The target was a DUF427 domain-containing protein from Arthrobacter.

Target sequence (residues unprefixed): MPKAVWNNQVIAESATTVLVEGNHYFPKDSVKEEFFRPSPTQTTCPWKGQAHYVTLEADGKQSVDAGWFYPQPKDAAQNIKDHYAFWRDVVVTD

Starting antibody Fv (heavy chain H:, light chain L:, each numbered sequentially): VH: EVQLVESGGVVVQPGGSLRLSCAASGFTIDDKYISWVRQAPGKGLEWVSLIYVPVDFTYYADSVKGRFTISRDNSKNSLYLQMSSLRAEDTALYYCASGGRRFNAPGSYAFRVWGKGTTVTVSS VL: DIQMTQSPSSLSASVGDRVTITCQASQVIFINLNWYQQKPGKAPKLLIYDLSKLHTGVPSRFSGSGSGTDFTFTISSLQPEDIATYYCQQTYGAEYTFGPGTKVDIK

The predicted pose of the binder on its target:
């Protein structure tokens, strides 16, 4: 079962992730949003649309922009709407 | 060595058609996004078109939409720009440029590899 | 779509000088800004992507900064090989618009 671990805590776990470009996209209801803080960072994928970011924070520690999601994905990426992916110091395992 | 080589630029009359080619070597286009970028004589850079090869996503600048079509042939590791209804303002040096996405990360859509360009002149 | 302006249109500076080029977007583009160098008769070369990240092999004298709509490209100590035109490019909007360019010469 795919899961994402940060700061020795499971921050997402789901059997129903969507795998796109080698990244597990976790359903919103499977993520622990209490670790999320807003980020003003946005980037654009030509075919997925505008990525928005979240910063992870717990126990006085931060991982800036360590999660991303597409709130308004383009047509080819509708399957990852309301899903989160993670990178940097987040460890994602099957 | 990683290369992009454009070809097919010639002098063509207004209203004419032309197909440009972009051949990649040293890497495969299969997981890349690739753009055409043009530069009119003495002018700056103008983005023209993009394709993301894995899903055949295509997009065009408003100035060329409906007149230009970007396509690919993975077996020849090549891209094409089919141009029609050509106008004097389409006169430019046409580059192809490639970027890749980082595995397990949000992608960067900057153009890391550029060809030397091929010149299109639209003149009566 | 999103328009980009650059200032100045050209400049001359001495070897070793600090050079600053500004780029302005017609709307907020967040970190979606790249910088390219183009030497006469050559294709553009990527220097900086995603606002401030140095592309592989680019000397550390080059840097990018800014936020919102206002962006700065800096050469900390101008070298003779830095004679070129520099372009910013936004990648936030539908069209990946370039700025008009800034020509840098050695005095």
């Amino acid at each position: 079962m795919p899961k994402a671990v940060w700061n020795n805590q499971v921050i997402a776990e789901s059997a129903t992730t969507v795998l796109v470009e080698g990244n597990h996209y976790f359903p919103k209801d499977s993520v622990k949003e209490e670790f999320f803080r807003p980020s003003p960072t946005q980037t654009t994928c030509p075919w997925k649309g505008q990525a928005h970011y979240v910063t992870l924070e717990a126990d006085g520690k931060q991982s800036v922009d360590a999660g991303w999601f597409y709130p308004q994905p383009k047509d080819a990426a509708q399957n990852i709407k309301d899903h989160y992916a993670f990178w940097r110091d987040v460890v994602v395992t099957d | 060595e990683v290369q992009l080589v454009e070809s097919g630029g010639v002098v063509v009359q207004p209203g004419g058609s032309l197909r440009l080619s972009c051949a990649a070597s040293g890497f495969t286009i299969d997981d890349k996004y690739i753009s055409w970028v043009r530069q009119a004589p003495g002018k700056g850079l103008e983005w023209v078109s993009l394709i993301y090869v894995p899903v055949d996503f295509t997009y065009y600048a408003d100035s060329v939409k409906g007149r230009f079509t970007i396509s690919r042939d993975n077996s020849k590791n090549s891209l094409y720009l089919q141009m029609s209804s050509l106008r004097a303002e389409d006169t430019a040096l046409y580059y192809c440029a490639s970027g890749g996405r980082r595995f397990n990360a949000p992608g960067s859509y900057a153009f890391r590899v550029w060809g030397k360009g091929t010149t299109v002149t639209v003149s009566s | 779509d999103i328009q980009m302006t650059q200032s100045p249109s050209s400049l001359s500076a001495s070897v070793g000088d600090r050079v600053t080029i500004t780029c302005q977007a017609s709307q907020v583009i967040f970190i979606n800004l790249n910088w390219y160098q183009q030497k006469p008769g050559k294709a553009p070369k990527l220097l900086i992507y995603d606002l401030s990240k140095l592309h592989t092999g680019v000397p550390s004298r080059f840097s990018g900064s800014g936020s919102g709509t206002d962006f700065t490209f800096t050469i900390s100590s101008l070298q003779p090989e830095d004679i070129a035109t520099y372009y910013c490019q936004q990648t936030y909007g539908a069209e990946y618009t370039f700025g008009p360019g800034t020509k840098v010469d050695i005095k």

All structures and changes in binding described here were computed, not measured.

The first mutant, H:Gly107 to Pro, was predicted to improve binding and became the parent. The starting antibody could not be placed reliably on the target, whereas this one could. The CDR-H3 proline only grazed Glu21, Lys48 and Tyr70, so it may have helped by stiffening the loop.

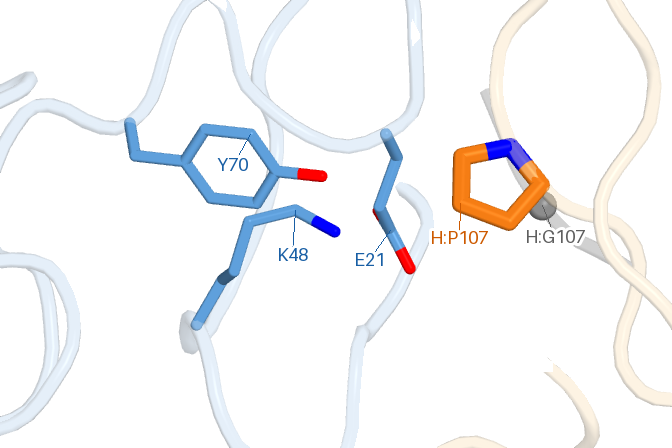
H:Gly107 to Pro near Glu21, Lys48 and Tyr70, with the old residue gray, the new one orange and target residues blue. Each close-up shows one of several predicted models, with close polar atoms joined by dashes; the text goes by what most predictions agree on, which may be fewer bonds.

Combining H:Ala105 to Ile, H:Tyr109 to Trp and L:Tyr92 to His gave a much lower predicted affinity, with no dependable pose. In the parent, H:Ala105 had touched Trp87, H:Tyr109 had lain against Thr44, Cys45 and Pro46, and L:Tyr92 had hydrogen-bonded to Thr44 and Gln50. The bulkier CDR-H3 residues may have crowded the interface, but no mutation was isolated.

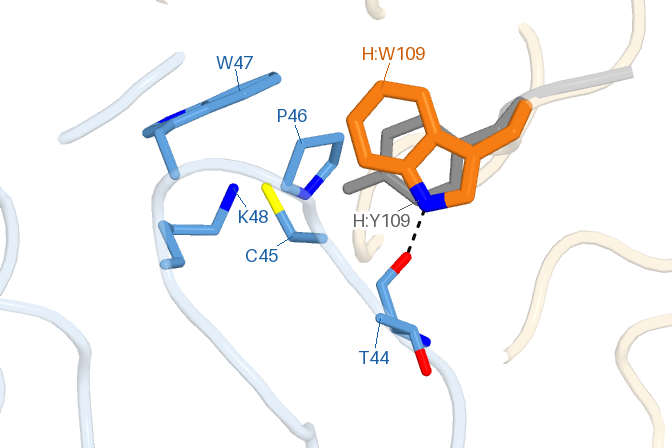
H:Tyr109 to Trp beside target residues Thr44 to Lys48.

L:Asn32 to Asp, in CDR-L1, was predicted to be tolerated, leaving binding about the same, and was not kept. The asparagine had hydrogen-bonded to the Gln42 backbone, while the aspartate bonded to Thr44 instead. L:Tyr92 lost its hold on Thr44 and Gln50, so gains and losses perhaps cancelled.

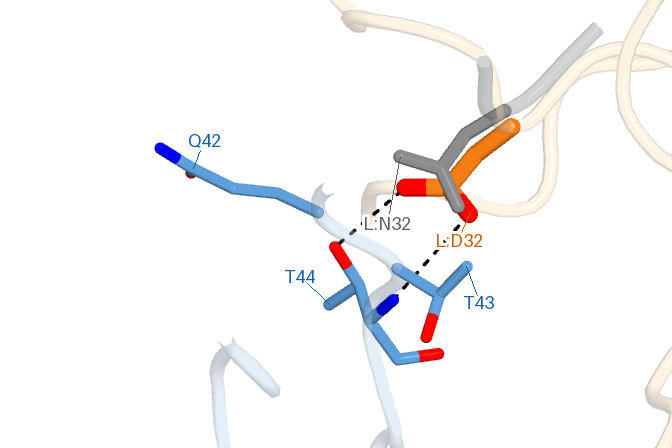
L:Asn32 to Asp beside Gln42, Thr43 and Thr44.

With H:Ala105 to Pro, the antibody was far less likely to bind, by the model, and its placement became uncertain. The alanine had packed against Trp87 and made a backbone hydrogen bond to Asn23. Proline lacks an amide hydrogen and restricts the backbone, either of which could have disrupted that arrangement.

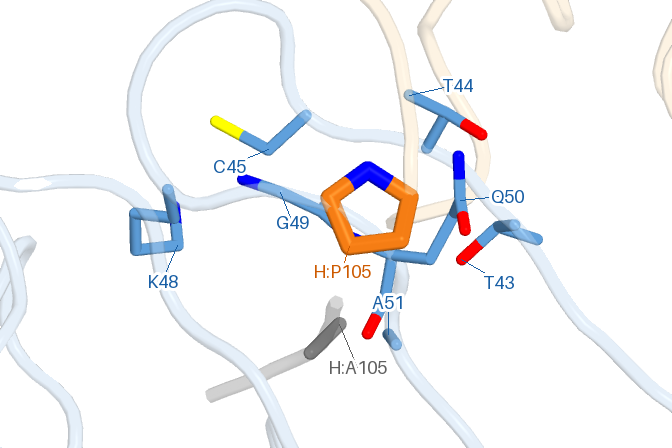
H:Ala105 to Pro, overlaid on the parent's pose near Thr43, Cys45, Lys48 and Gln50.

H:Tyr52 to Arg with H:Pro107 to Ser was predicted to impair binding severely, and no reliable pose emerged. The CDR-H2 tyrosine had hydrogen-bonded to Glu21 and rested against it and Trp47. Arginine might have complemented the glutamate, but the mutant gave up both an aromatic ring and the helpful proline.

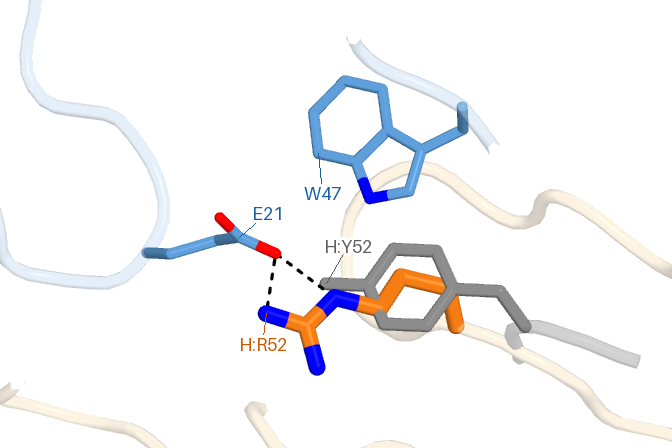
H:Tyr52 to Arg beside Glu21 and Trp47.

For H:Phe103 to Lys, H:Tyr109 to Phe and L:Phe30 to Tyr together, the predicted effect was strongly positive, and this mutant became the parent. H:Lys103 reached Gly22, where the phenylalanine had made no lasting contact, and neighboring H:Arg102 gained a backbone hydrogen bond to Asn23. H:Phe109 kept Cys45 and Pro46 but left Thr44, L:Tyr30 still touched Gln42, and H:Leu50 lost Pro46. Closer engagement of Gly22 and Asn23 was a plausible cause, although credit could not be divided among the mutations.

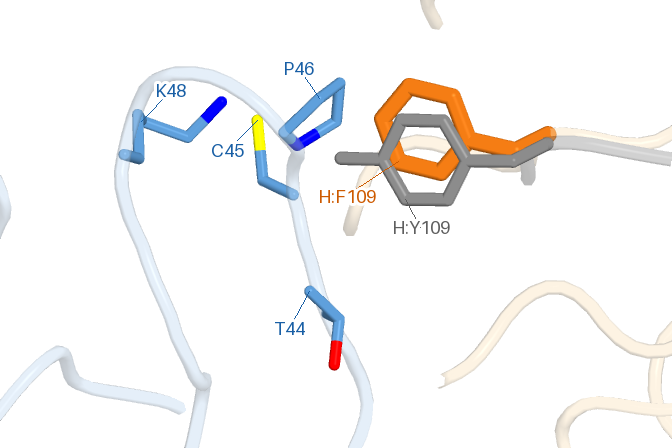
H:Tyr109 to Phe beside Thr44, Cys45, Pro46 and Lys48.

Pairing H:Tyr33 to Asp with L:Tyr92 to Trp lowered predicted affinity sharply. The CDR-H1 tyrosine had packed against and hydrogen-bonded to Glu21 and Trp47; aspartate did neither, and its charge may have been unwelcome near the glutamate. In CDR-L3, tryptophan covered more of the target but lacked the tyrosine's hydrogen bonds to Gln42 and Gln50. The recently gained contacts with Gly22 and Asn23 also disappeared.

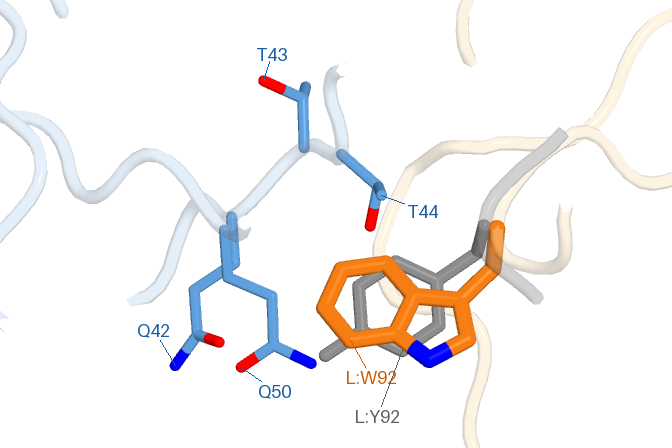
L:Tyr92 to Trp among Gln42, Thr43, Thr44 and Gln50.

The mutant carrying H:Tyr52 to Trp, H:Phe57 to Ser and H:Pro106 to Tyr was predicted to be highly damaging and could not be positioned with confidence. H:Tyr52 and H:Phe57 had both rested on Trp47, while H:Pro106 had nestled against Tyr53, Trp68 and Trp87. Proline packs well against aromatic faces, and tyrosine may have been too large there, though the CDR-H2 mutations could also have been responsible.

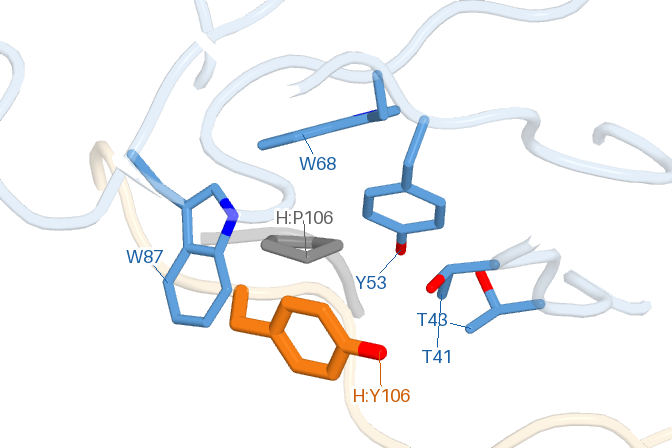
H:Pro106 to Tyr near Tyr53, Trp68 and Trp87.

H:Pro106 to Tyr with L:Tyr30 to Thr was much less likely to bind, by the model. No settled pose was found, even with CDR-H2 unchanged, which strengthened suspicion of the proline replacement. Removing the L:Tyr30 ring from Gln42 remained an alternative explanation.

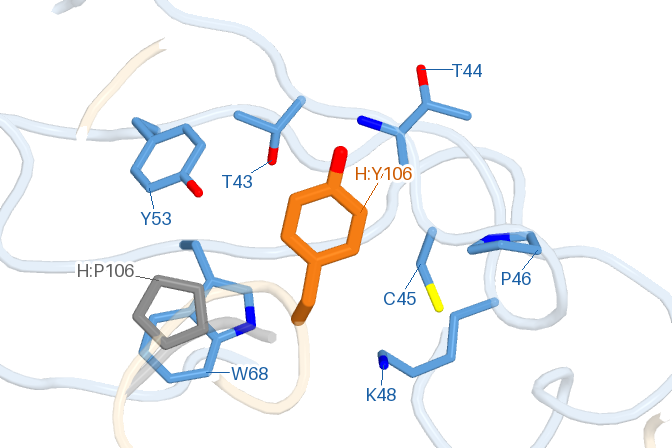
H:Pro106 to Tyr near Thr43, Pro46, Tyr53 and Trp68.

L:Asn32 to Asp, now made in the current parent, had a strongly negative predicted effect. Aspartate again traded the Gln42 backbone for that of Thr44, but this time did not bond to the threonine side chain. H:Arg102 lost Asn23, while H:Arg101 gained a bond to the Glu21 backbone and H:Leu50 touched Pro46. The contrast with the earlier result suggested that the cost depended on the surrounding interface.

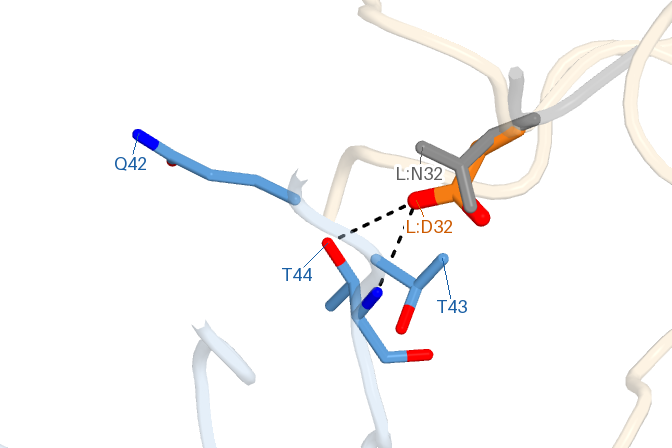
L:Asn32 to Asp in the current parent, beside Gln42, Thr43 and Thr44.

Predicted affinity was far lower with H:Arg102 to Tyr, H:Pro106 to Ser and L:Asn32 to Ser. H:Tyr102 did not keep the bond to Asn23, H:Ser106 retained only Trp87 of the aromatic cluster, and L:Ser32 fell away from Gln42 and Thr43. H:Tyr52 also lost its bond to Glu21. New contacts with Trp68 and Thr41 elsewhere apparently did not offset this broad loosening.

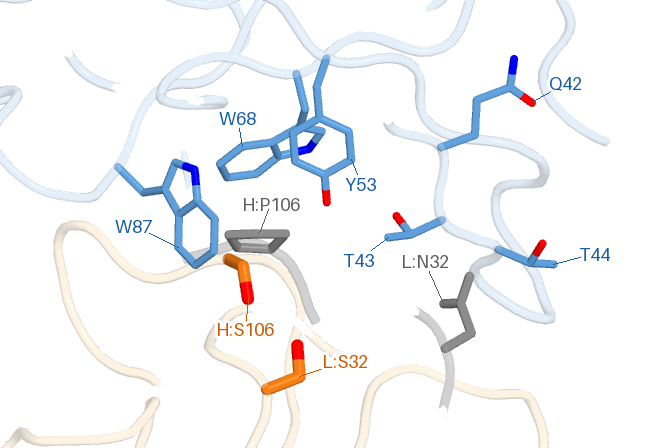
H:Pro106 to Ser and L:Asn32 to Ser, with Tyr53, Trp68, Trp87 and Gln42 to Thr44.

Together, H:Tyr33 to Val, H:Tyr52 to Phe and L:Tyr92 to Ser were predicted to impair binding greatly, leaving no credible pose. The heavy-chain tyrosines had hydrogen-bonded to Glu21, and the light-chain one to Gln42 and Gln50. Valine and phenylalanine have no hydroxyl, and serine was probably too short to use its own in the same way.

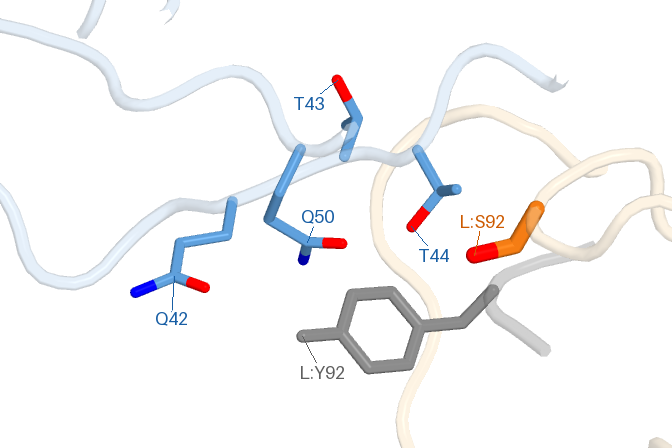
L:Tyr92 to Ser beside Gln42, Thr43, Thr44 and Gln50.

On its own, L:Tyr92 to Gly was predicted to be very damaging. The backbone bond to Thr44 survived, but contacts with Gln42, Thr43 and Gln50 vanished, and L:Asn32 released Gln42. L:Tyr96 settled onto Pro46 without making up the loss. This mutant indicated that the tyrosine side chain itself mattered, perhaps partly by supporting CDR-L1.

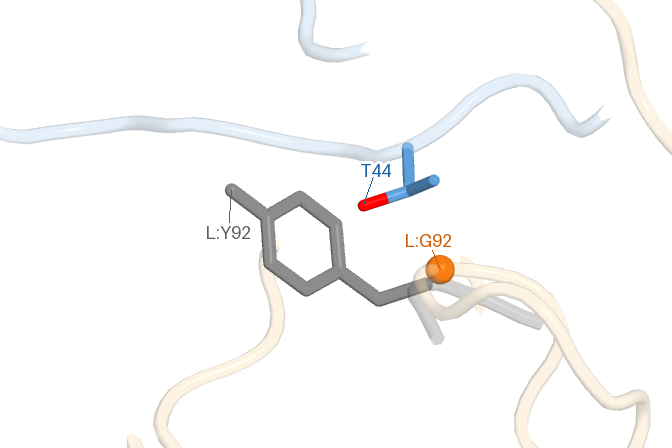
L:Tyr92 to Gly near Thr44, with the parent overlaid on the mutant's pose.

H:Leu50 to Ala with H:Phe57 to Gln made binding much less likely, by the model. Neither residue at H:50 touched the target consistently, but glutamine abandoned the phenylalanine's packing on Pro46 and Trp47. H:Tyr33 also lost Trp47 and its bond to Glu21. Although H:Tyr59 engaged Pro46 and L:Asn32 bonded to Thr44, the aromatic enclosure of Trp47 seemed hard to replace.

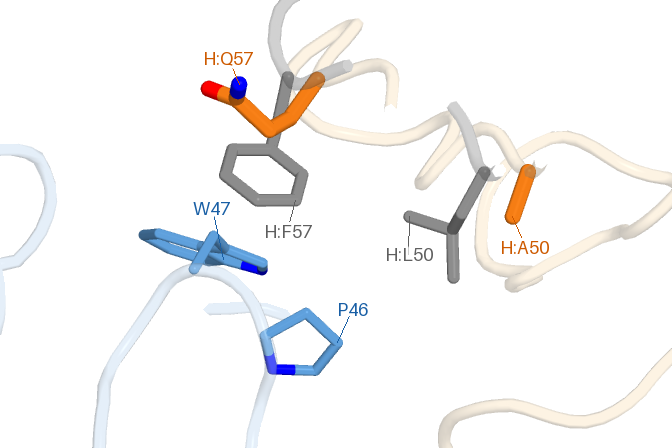
H:Phe57 to Gln and H:Leu50 to Ala near Pro46 and Trp47.

The predicted effect of H:Asn104 to Lys with L:Tyr30 to Arg was heavily negative, and the pose became unreliable. H:Asn104 had bonded to Asn23 through its backbone, and L:Tyr30 had lain against Gln42. Long, charged side chains may have fitted these sites poorly, but the contacts did not show which was at fault.

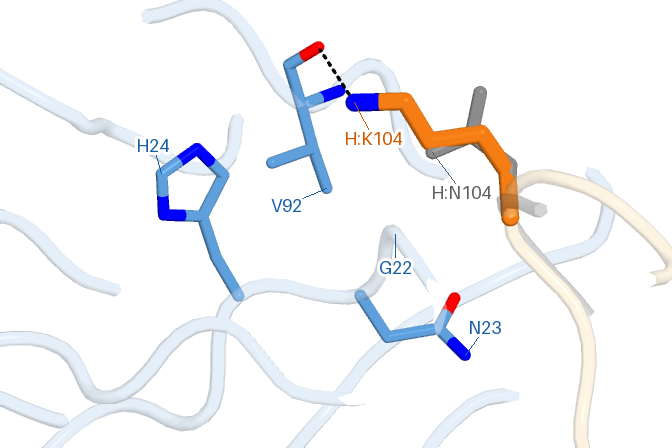
H:Asn104 to Lys near Gly22, Asn23, His24 and Val92.

Introducing H:Phe57 to Pro, L:Tyr92 to Arg and L:Tyr96 to Pro reduced predicted affinity markedly. H:Pro57 held Trp47 but not Pro46, L:Arg92 kept only the backbone bond to Thr44, and L:Pro96 lost even the tyrosine's faint contact with Pro46. H:Lys103 and H:Phe109 also left Gly22 and Cys45, respectively. Removing these rings probably cost more than the shifted contacts of H:Tyr59 and CDR-L1 recovered.

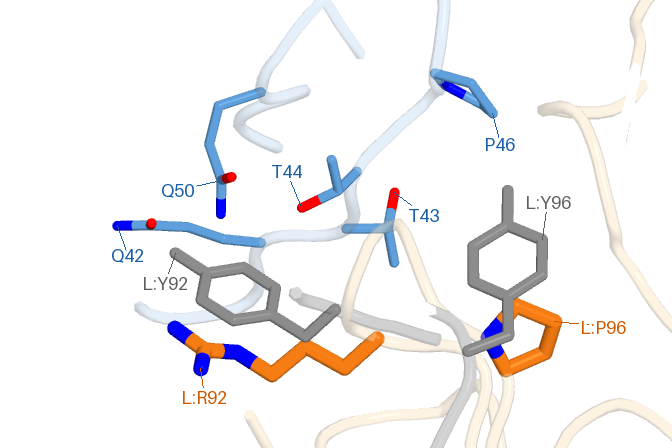
L:Tyr92 to Arg and L:Tyr96 to Pro beside Gln42 to Thr44, Pro46 and Gln50.

H:Asn104 to Gly with L:Tyr96 to Trp was predicted to be advantageous, and both mutations were kept. Glycine preserved the backbone bond to Asn23, which evidently needed no side chain. The larger tryptophan packed against Pro46, which tyrosine had only brushed, and H:Leu50 regained that residue too. Fuller burial of Pro46 or an easier CDR-H3 turn could have explained the gain.

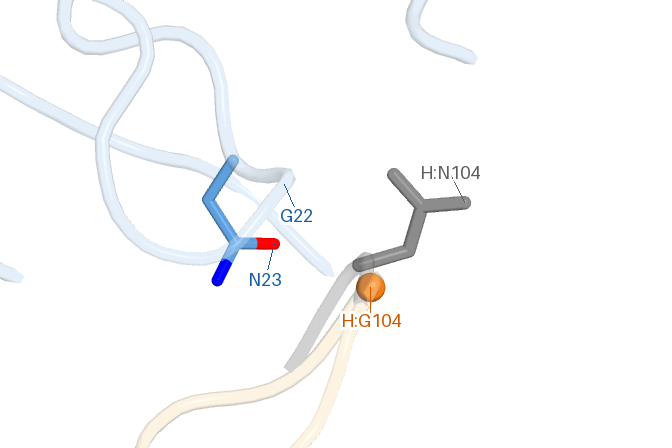
H:Asn104 to Gly beside Gly22 and Asn23.

This mutant was the best overall, with a confidently modelled interface and a far higher predicted affinity than the starting antibody. It carried H:Lys103, H:Gly104, H:Pro107, H:Phe109, L:Tyr30 and L:Trp96.

Final sequence: VH: EVQLVESGGVVVQPGGSLRLSCAASGFTIDDKYISWVRQAPGKGLEWVSLIYVPVDFTYYADSVKGRFTISRDNSKNSLYLQMSSLRAEDTALYYCASGGRRKGAPPSFAFRVWGKGTTVTVSS VL: DIQMTQSPSSLSASVGDRVTITCQASQVIYINLNWYQQKPGKAPKLLIYDLSKLHTGVPSRFSGSGSGTDFTFTISSLQPEDIATYYCQQTYGAEWTFGPGTKVDIK

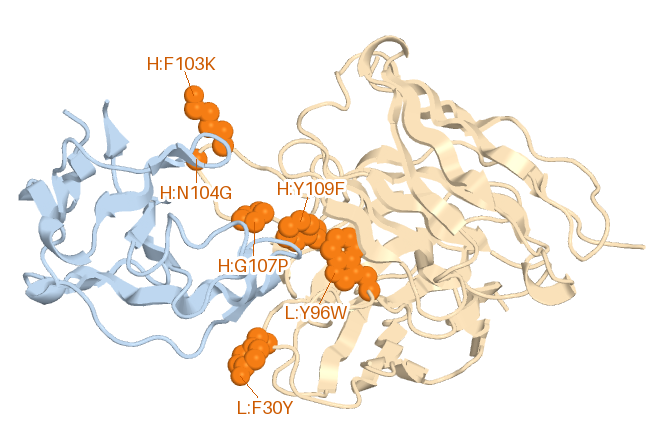
The final complex, with the target pale blue, the antibody pale orange and side chains differing from the start as orange spheres.

The predictions favored a binder that enclosed Pro46 and Trp47 with aromatic side chains, using H:Phe57, H:Phe109 and L:Trp96, with H:Tyr33 and H:Tyr52 also hydrogen-bonding to Glu21. Along Gln42 to Thr44 and at Gln50, they favored polar partners with suitable reach: tyrosine at L:92 and neutral asparagine at L:32. In CDR-H3, backbone shape appeared central, with H:Arg102, H:Gly104 and H:Ala105 bonding to Asn23, H:Pro106 fitting against Tyr53, Trp68 and Trp87, and H:Pro107 probably bracing the loop.

The clearest things to avoid, each predicted to be damaging alone, were proline at H:105, removal of the L:92 side chain and, in the improved interface, aspartate at L:32. Replacing H:Pro106 or the rings around Trp47 was also disfavored, though only in combined mutants. L:Lys53 remained close to the like-charged Arg88, a possible repulsion that no mutant tested.